The target is a MarR family transcriptional regulator from Cytophagales.

Target sequence: MTEQEFTILDELYFLTSYQDLSEAVGLEEAALLNSLKSLLEKKWIRCYKEADQELPYEDTDLEKDYARYYYLASKEGLLKHNQQ

Starting nanobody (both chains numbered sequentially): EVQLVESGGGLVRAGGSLRLSCAASLRTFPGIRIAMGWFRQDPGKEREFVAAIRWNNGRTSYPDSVKGRFTISKDNARNAVYLQMNNLKPEDTAVYYCAVQIFDIATLERYFYWGQGTQVTVSS

Predicted complex (target, then binder):
Amino acid sequence: MTEQEFTILDELYFLTSYQDLSEAVGLEEAALLNSLKSLLEKKWIRCYKEADQELPYEDTDLEKDYARYYYLASKEGLLKHNQQ
Amino acid sequence: EVQLVESGGGLVRAGGSLRLSCAASLRTFPGIRIAMGWFRQDPGKEREFVAAIRWNNGRTSYPDSVKGRFTISKDNARNAVYLQMNNLKPEDTAVYYCAVQIFDIATLERYFYWGQGTQVTVSS
Repeated sequence: MTEQEFTILDELYFLTSYQDLSEAVGLEEAALLNSLKSLLEKKWIRCYKEADQELPYEDTDLEKDYARYYYLASKEGLLKHNQQ
Repeated sequence: EVQLVESGGGLVRAGGSLRLSCAASLRTFPGIRIAMGWFRQDPGKEREFVAAIRWNNGRTSYPDSVKGRFTISKDNARNAVYLQMNNLKPEDTAVYYCAVQIFDIATLERYFYWGQGTQVTVSS
């Protein structure tokens, strides 16, 4: 788990829009996108189109739509986070 | 076992203001994370997110439909949140529900609690 990934997971205890996440972590946009891709691939975060509409990883298009999604840490992601 | 008590709803003309209050019977401690906020619902429609505040860092969240018009705030001593609603529009008419989500860090469990709701009616 990278330091950037750890910081992002800290903000994802609750469902969080991309904009709110970006403002909270203060990362450069490309770095944030790369970290979101890594976290999603690891299944440490979940991706939502709307508050009650989770998107499976295969239905996401992060390169195009990352700023329109909401993010939430998964149980596995928070378990890894708490072990650091 | 969180109890939520809402107040402050009512009838107001378009362009007017209302302030909703919600007090929670909850305790904070390092082993939990708390988000508290408001949702609204018209009859026959899905519940819509309105505002939230995170207890640990004060961070707020709003959908575009209310950004710049609504402000959520908290009172740590009273375990309460307030929703200041300005420049109200007829489409803001709904039952407004206070809600709290608690995340237990040790067990990784999430708990959701809802208030009974308070009616807000915005007339033209």

Every structure here, and every gain, loss or tie, is computed rather than measured.

The first variant is L108W, in the binder's CDR3, where the leucine rests against the target's K75 and L79. The model says the swap weakens the interface, so the starting design remains the parent on which the next swap is made. Tryptophan keeps those neighbors and adds L78, while the binder's R54 loses touch with the target's F14. The broad, rigid ring may fit these helical residues less comfortably than leucine does.

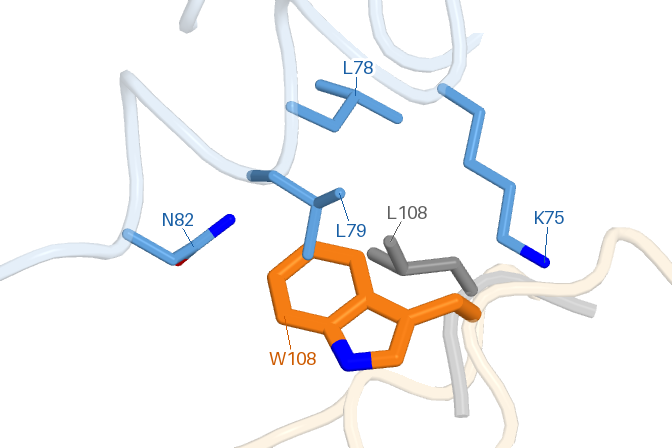
L108W beside the target's K75, L78, L79 and N82, with the old side chain in gray, the new one in orange and target residues in blue. Each close-up shows one of several predicted models, with close polar atoms joined by dashes; the description keeps to bonds found in a majority of the models.

I34L alters a CDR1 residue that only grazes the target's F14. The predicted direction of binding is downward, and the swap is dropped. Leucine is just as marginal a neighbor of F14, so the contacts do not explain the loss. Isoleucine may help to shape the binder's own loop.

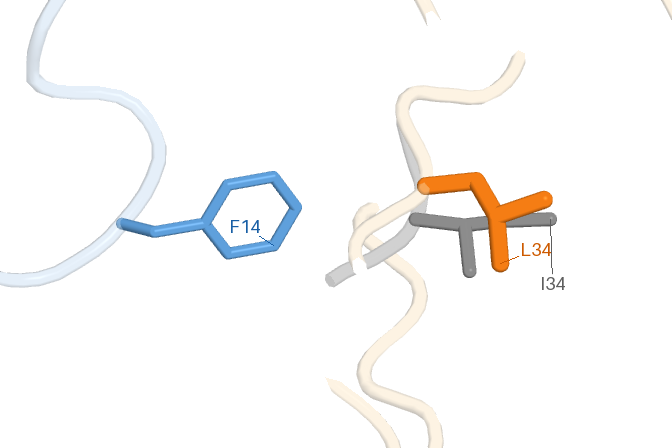
I34L near the target's F14.

F103L replaces a CDR3 ring that lies against the target's Y13, F14 and L78. Introducing it lowers the predicted affinity. Leucine meets the same residues, the binder's L108 reaches L78, and its R54 gains a salt bridge to the target's E11. Since the partners are retained, the cost may lie in how well the side chain's shape matches them.

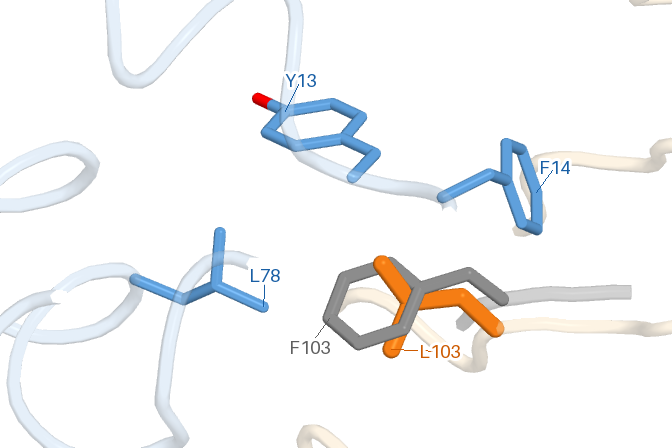
F103L among the target's Y13, F14 and L78.

In CDR2, R59K changes an arginine that forms a salt bridge with the target's E11 and leans on A24. Grafting it onto the parent greatly loosens the modelled grip. Lysine keeps the positive charge but hardly reaches either residue. The site probably depends on arginine's extra length and its flat guanidinium group, which can offer hydrogen bonds in several directions.

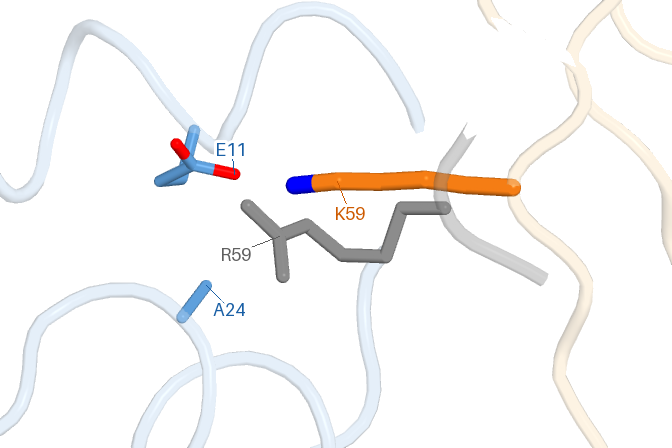
R59K with the target's E11 and A24.

F103I returns to the phenylalanine that touches the target's Y13, F14 and L78. The model says this swap strengthens the interface, and the variant becomes the parent. Isoleucine holds Y13 and F14, leaving L78 to the binder's L108. That L108 contact also appeared with F103L, so it cannot alone explain the gain. More likely, isoleucine's branch close to the backbone gives a compact shape that suits the aromatic pair.

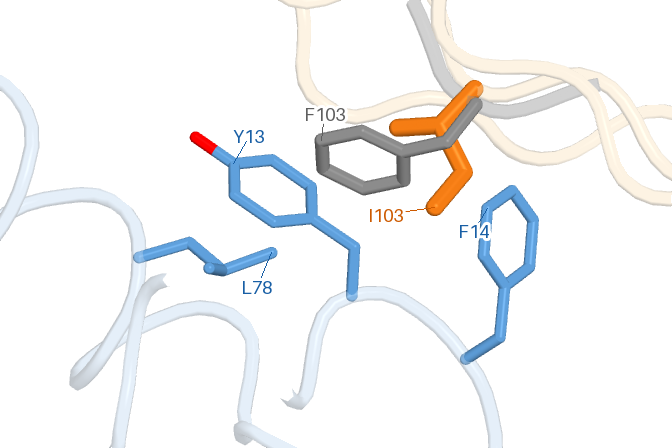
F103I with the target's Y13, F14 and L78.

I105Y falls at a CDR3 residue whose backbone makes a hydrogen bond with the target's N82. Predicted binding heads sharply downward. Tyrosine settles against the target's Y13, and the bond to N82 disappears. Accommodating the ring probably displaces the main chain, which shows how a side-chain swap can cost a backbone interaction.

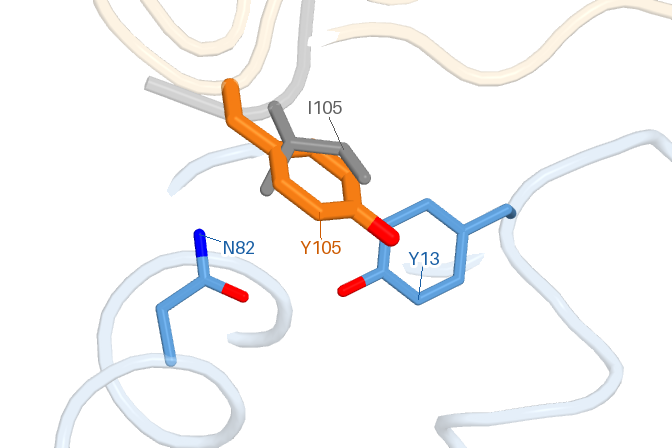
I105Y with the target's Y13 and N82.

T60V exchanges a hydroxyl for a methyl group at a CDR2 residue on the fringe of the target's D20. Introducing it leaves the predicted affinity about the same, and the parent keeps threonine. Valine is similar in shape and equally peripheral, which suggests that the hydroxyl contributes little to recognition.

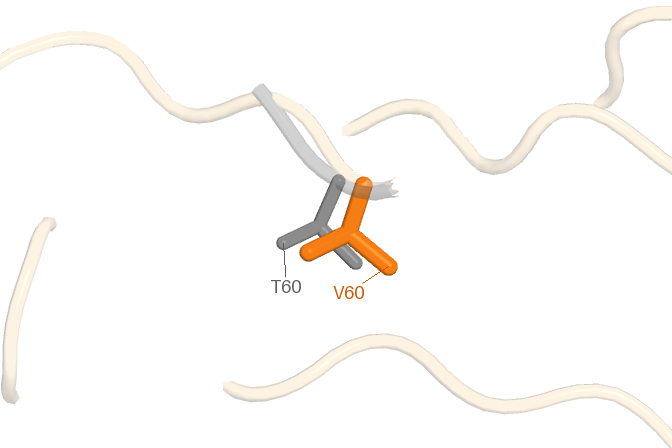
T60V, with no target residue close enough to be drawn.

I103M swaps the CDR3 isoleucine that sits against the target's Y13 and F14. Grafted onto the parent, it loosens the predicted grip. Methionine keeps F14 and reaches L78 but lets go of Y13. A flexible, unbranched chain seems a poorer match for the aromatic pair, and touching L78 from this position evidently does not compensate.

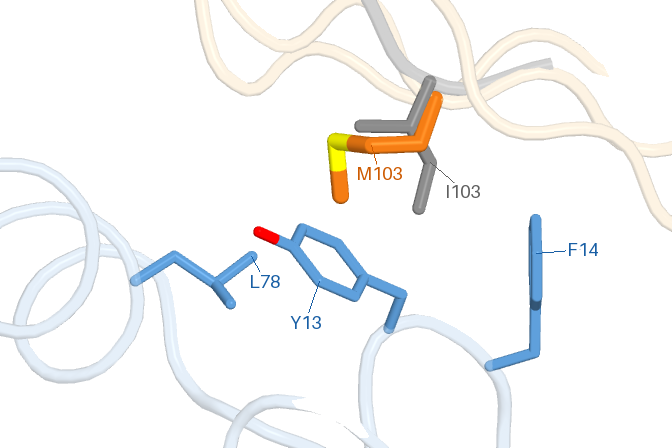
I103M among the target's Y13, F14 and L78.

R110N shortens a CDR3 arginine that donates a hydrogen bond to the backbone of the target's Y13. The model says the interface weakens. Asparagine only skirts Y13, L72 and A73, and the nanobody shifts its pose, bringing framework residue E46 close to the like charge of the target's E50. The binder's R59 also slips off A24, and its L108 off K75. The long arginine probably helps to fix the binder's orientation.

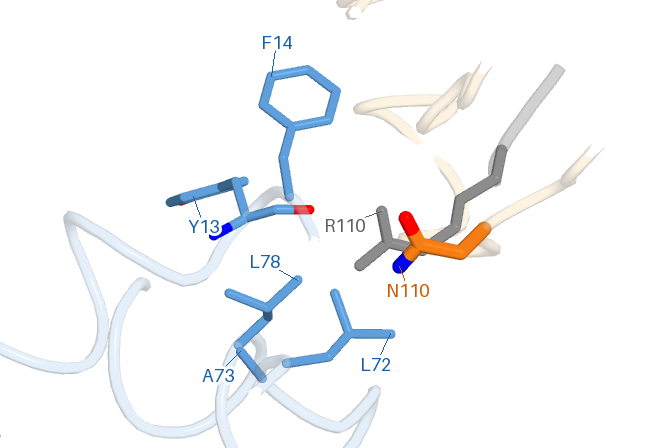
R110N with the target's Y13, F14, L72, A73 and L78.

S61R puts a long, positive side chain in place of a CDR2 serine that is hydrogen-bonded to the target's D20. The computed trend in binding is downward. Arginine forms no salt bridge with D20 and bonds to the backbone of the target's L15 instead. It appears too long for an acid that serine already reaches.

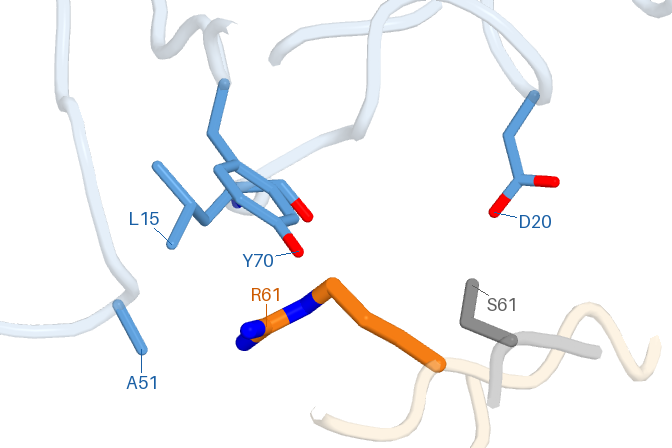
S61R with the target's L15, D20, A51 and Y70.

A35Y enlarges a CDR1 alanine in contact with the target's F14. Introducing it keeps the predicted affinity roughly level, and the parent is unchanged. Tyrosine also lies against F14, while the binder's R54 loses its contact with that ring. There seems to be room here, although any benefit of the added bulk may be offset next door.

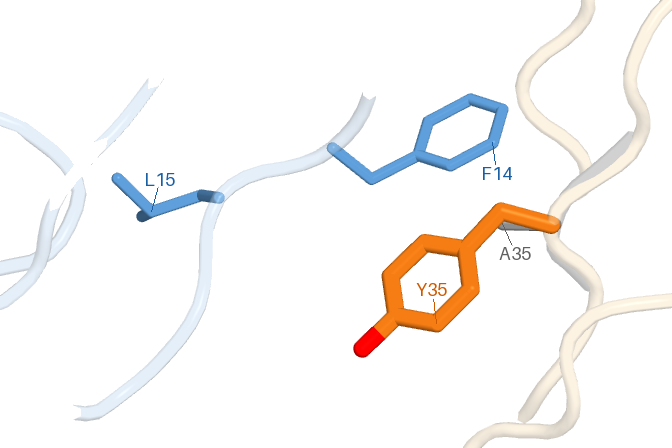
A35Y beside the target's F14 and L15.

R33H changes the CDR1 arginine that lies along the target's Y13 and F14. Grafting it onto the parent loosens the modelled grip. Histidine still touches both rings, but it is shorter and mostly uncharged, and the binder's R110 now sits near a like charge, the target's R46. Arginine's cation may be the better partner for aromatic faces flanked by the target's acidic D10 and E11.

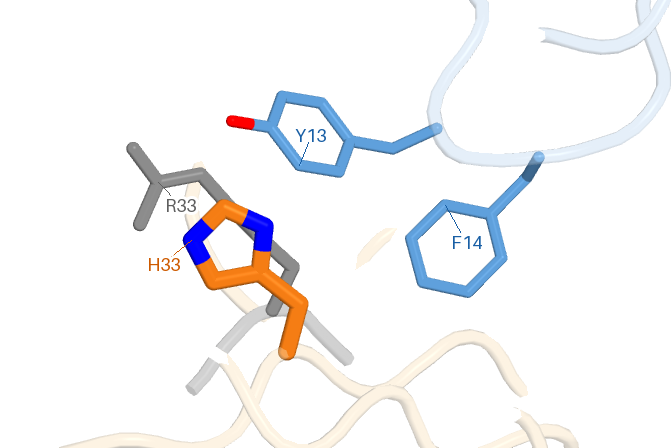
R33H against the target's Y13 and F14.

R33I places a purely hydrophobic side chain at the same site on the target's Y13 and F14. The model says it weakens the interface severely. No reliable binding arrangement emerges, so there are no new contacts to interpret. Together with R33H, this suggests that the position needs arginine's reach or charge, beyond simple contact with the rings.

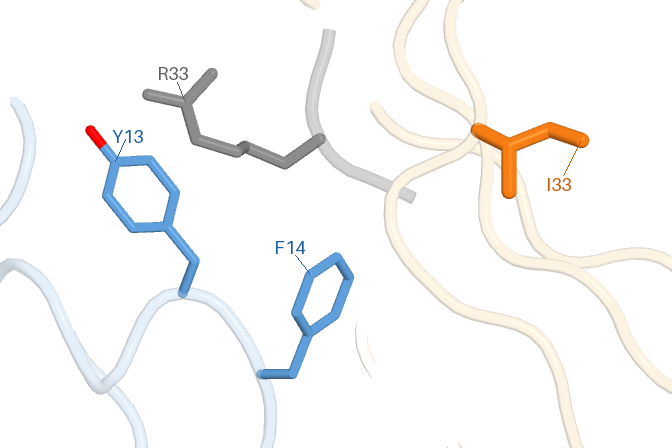
R33I laid onto the parent's pose, beside the target's Y13 and F14.

A35L revisits the CDR1 alanine next to the target's F14. Predicted binding moves upward, and this variant becomes the parent, carrying F103I with it. Leucine stays against F14, and the binder's R54 gains a salt bridge to the target's E11. That bridge has also appeared in losing variants, so the likelier reason is that a medium aliphatic side chain fills the space beside F14 better than alanine or tyrosine.

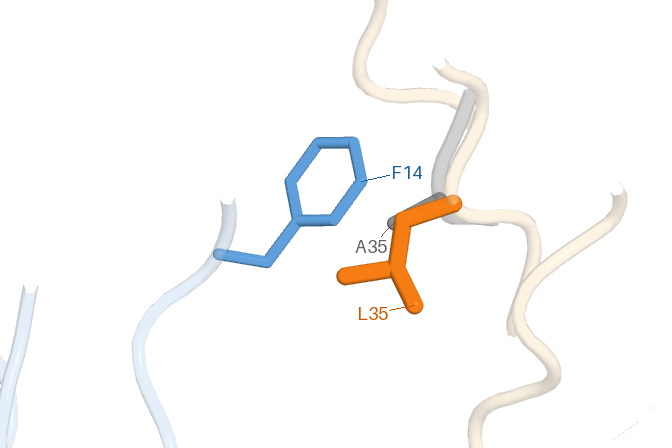
A35L against the target's F14.

R54N shortens the CDR2 arginine that makes this salt bridge and also hydrogen-bonds to the target's T16 and the backbone of E11. Introducing it lowers the predicted affinity. Asparagine loses all of these and merely brushes F14. Further off, the binder's R33 gives up a salt bridge that it makes with D10 in the parent, and I105 loses its bond to N82. Arginine's reach probably steadies a wider polar network.

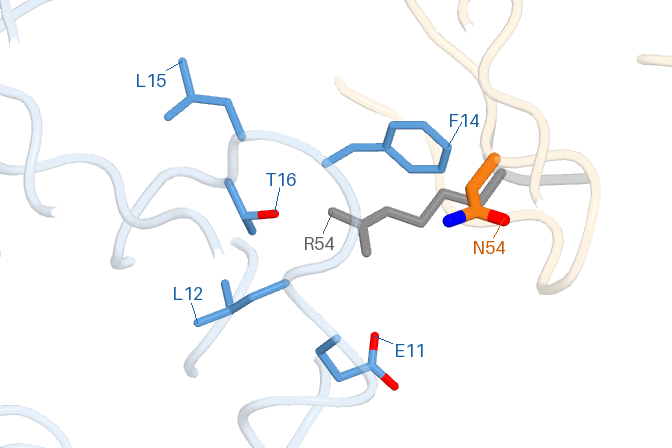
R54N with the target's E11, L12, F14, L15 and T16.

L35I moves the branch of the CDR1 side chain that presses on the target's F14. Grafting it onto the parent leaves the predicted grip essentially unchanged, and leucine stays. Isoleucine maintains the contact with F14, although the salt bridge from the binder's R54 to E11 is lost. The tie supports the idea that aliphatic filling matters more here than that bridge or the exact branching.

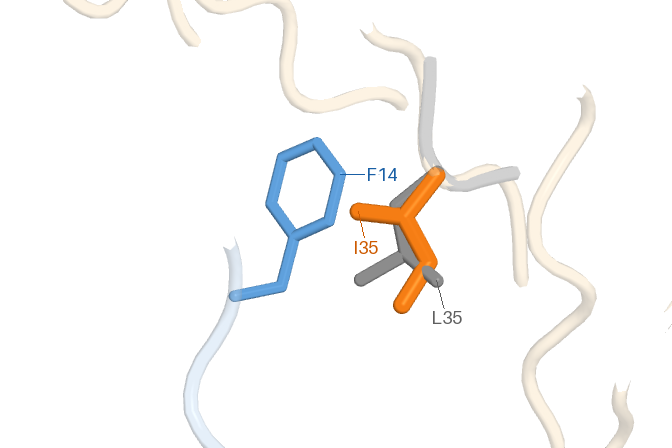
L35I against the target's F14.

The best design overall is A35L/F103I, which is predicted to bind far better than the starting nanobody, with a confidently modelled interface.

Final sequence: EVQLVESGGGLVRAGGSLRLSCAASLRTFPGIRILMGWFRQDPGKEREFVAAIRWNNGRTSYPDSVKGRFTISKDNARNAVYLQMNNLKPEDTAVYYCAVQIIDIATLERYFYWGQGTQVTVSS

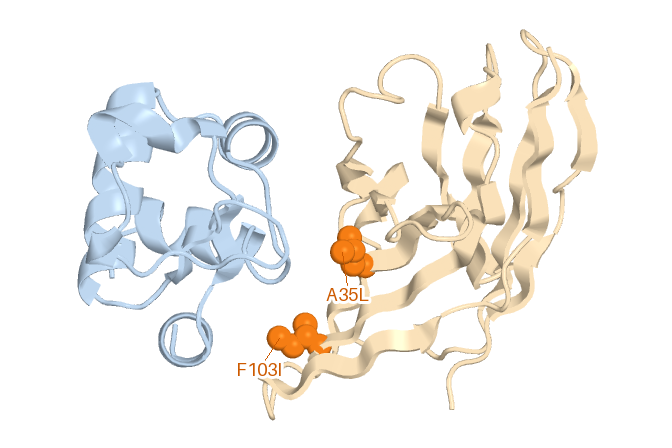
The final complex, with the target in pale blue, the binder in pale orange and the side chains changed from the start as orange spheres.

The predictions favor a binder that surrounds the target's loop residues Y13 and F14 with well-fitted side chains. Leucine or isoleucine at binder position 35 and isoleucine at 103 supply the aliphatic surface, while Q101 also touches F14 and R33 lies along both rings. On the target's nearby helix, L108 covers K75, L78 and L79, and I105 presents its backbone to N82.

Around this core, the predictions favor long arginines and a short hydroxyl. The binder's R33 pairs with the target's D10, R54 with E11 and T16, R59 with E11 and A24, and R110 with the backbone of Y13, while S61 meets D20. Position 60 tolerates valine, but position 34 prefers isoleucine to leucine despite its slight contact.

The changes to avoid, by these computed results, are shortening any of those arginines (even to lysine at 59), placing large rings at 105 or 108, lengthening S61 to arginine, and using leucine or methionine at 103. Reach and shape appear to matter more to this target than added bulk or matching charge alone.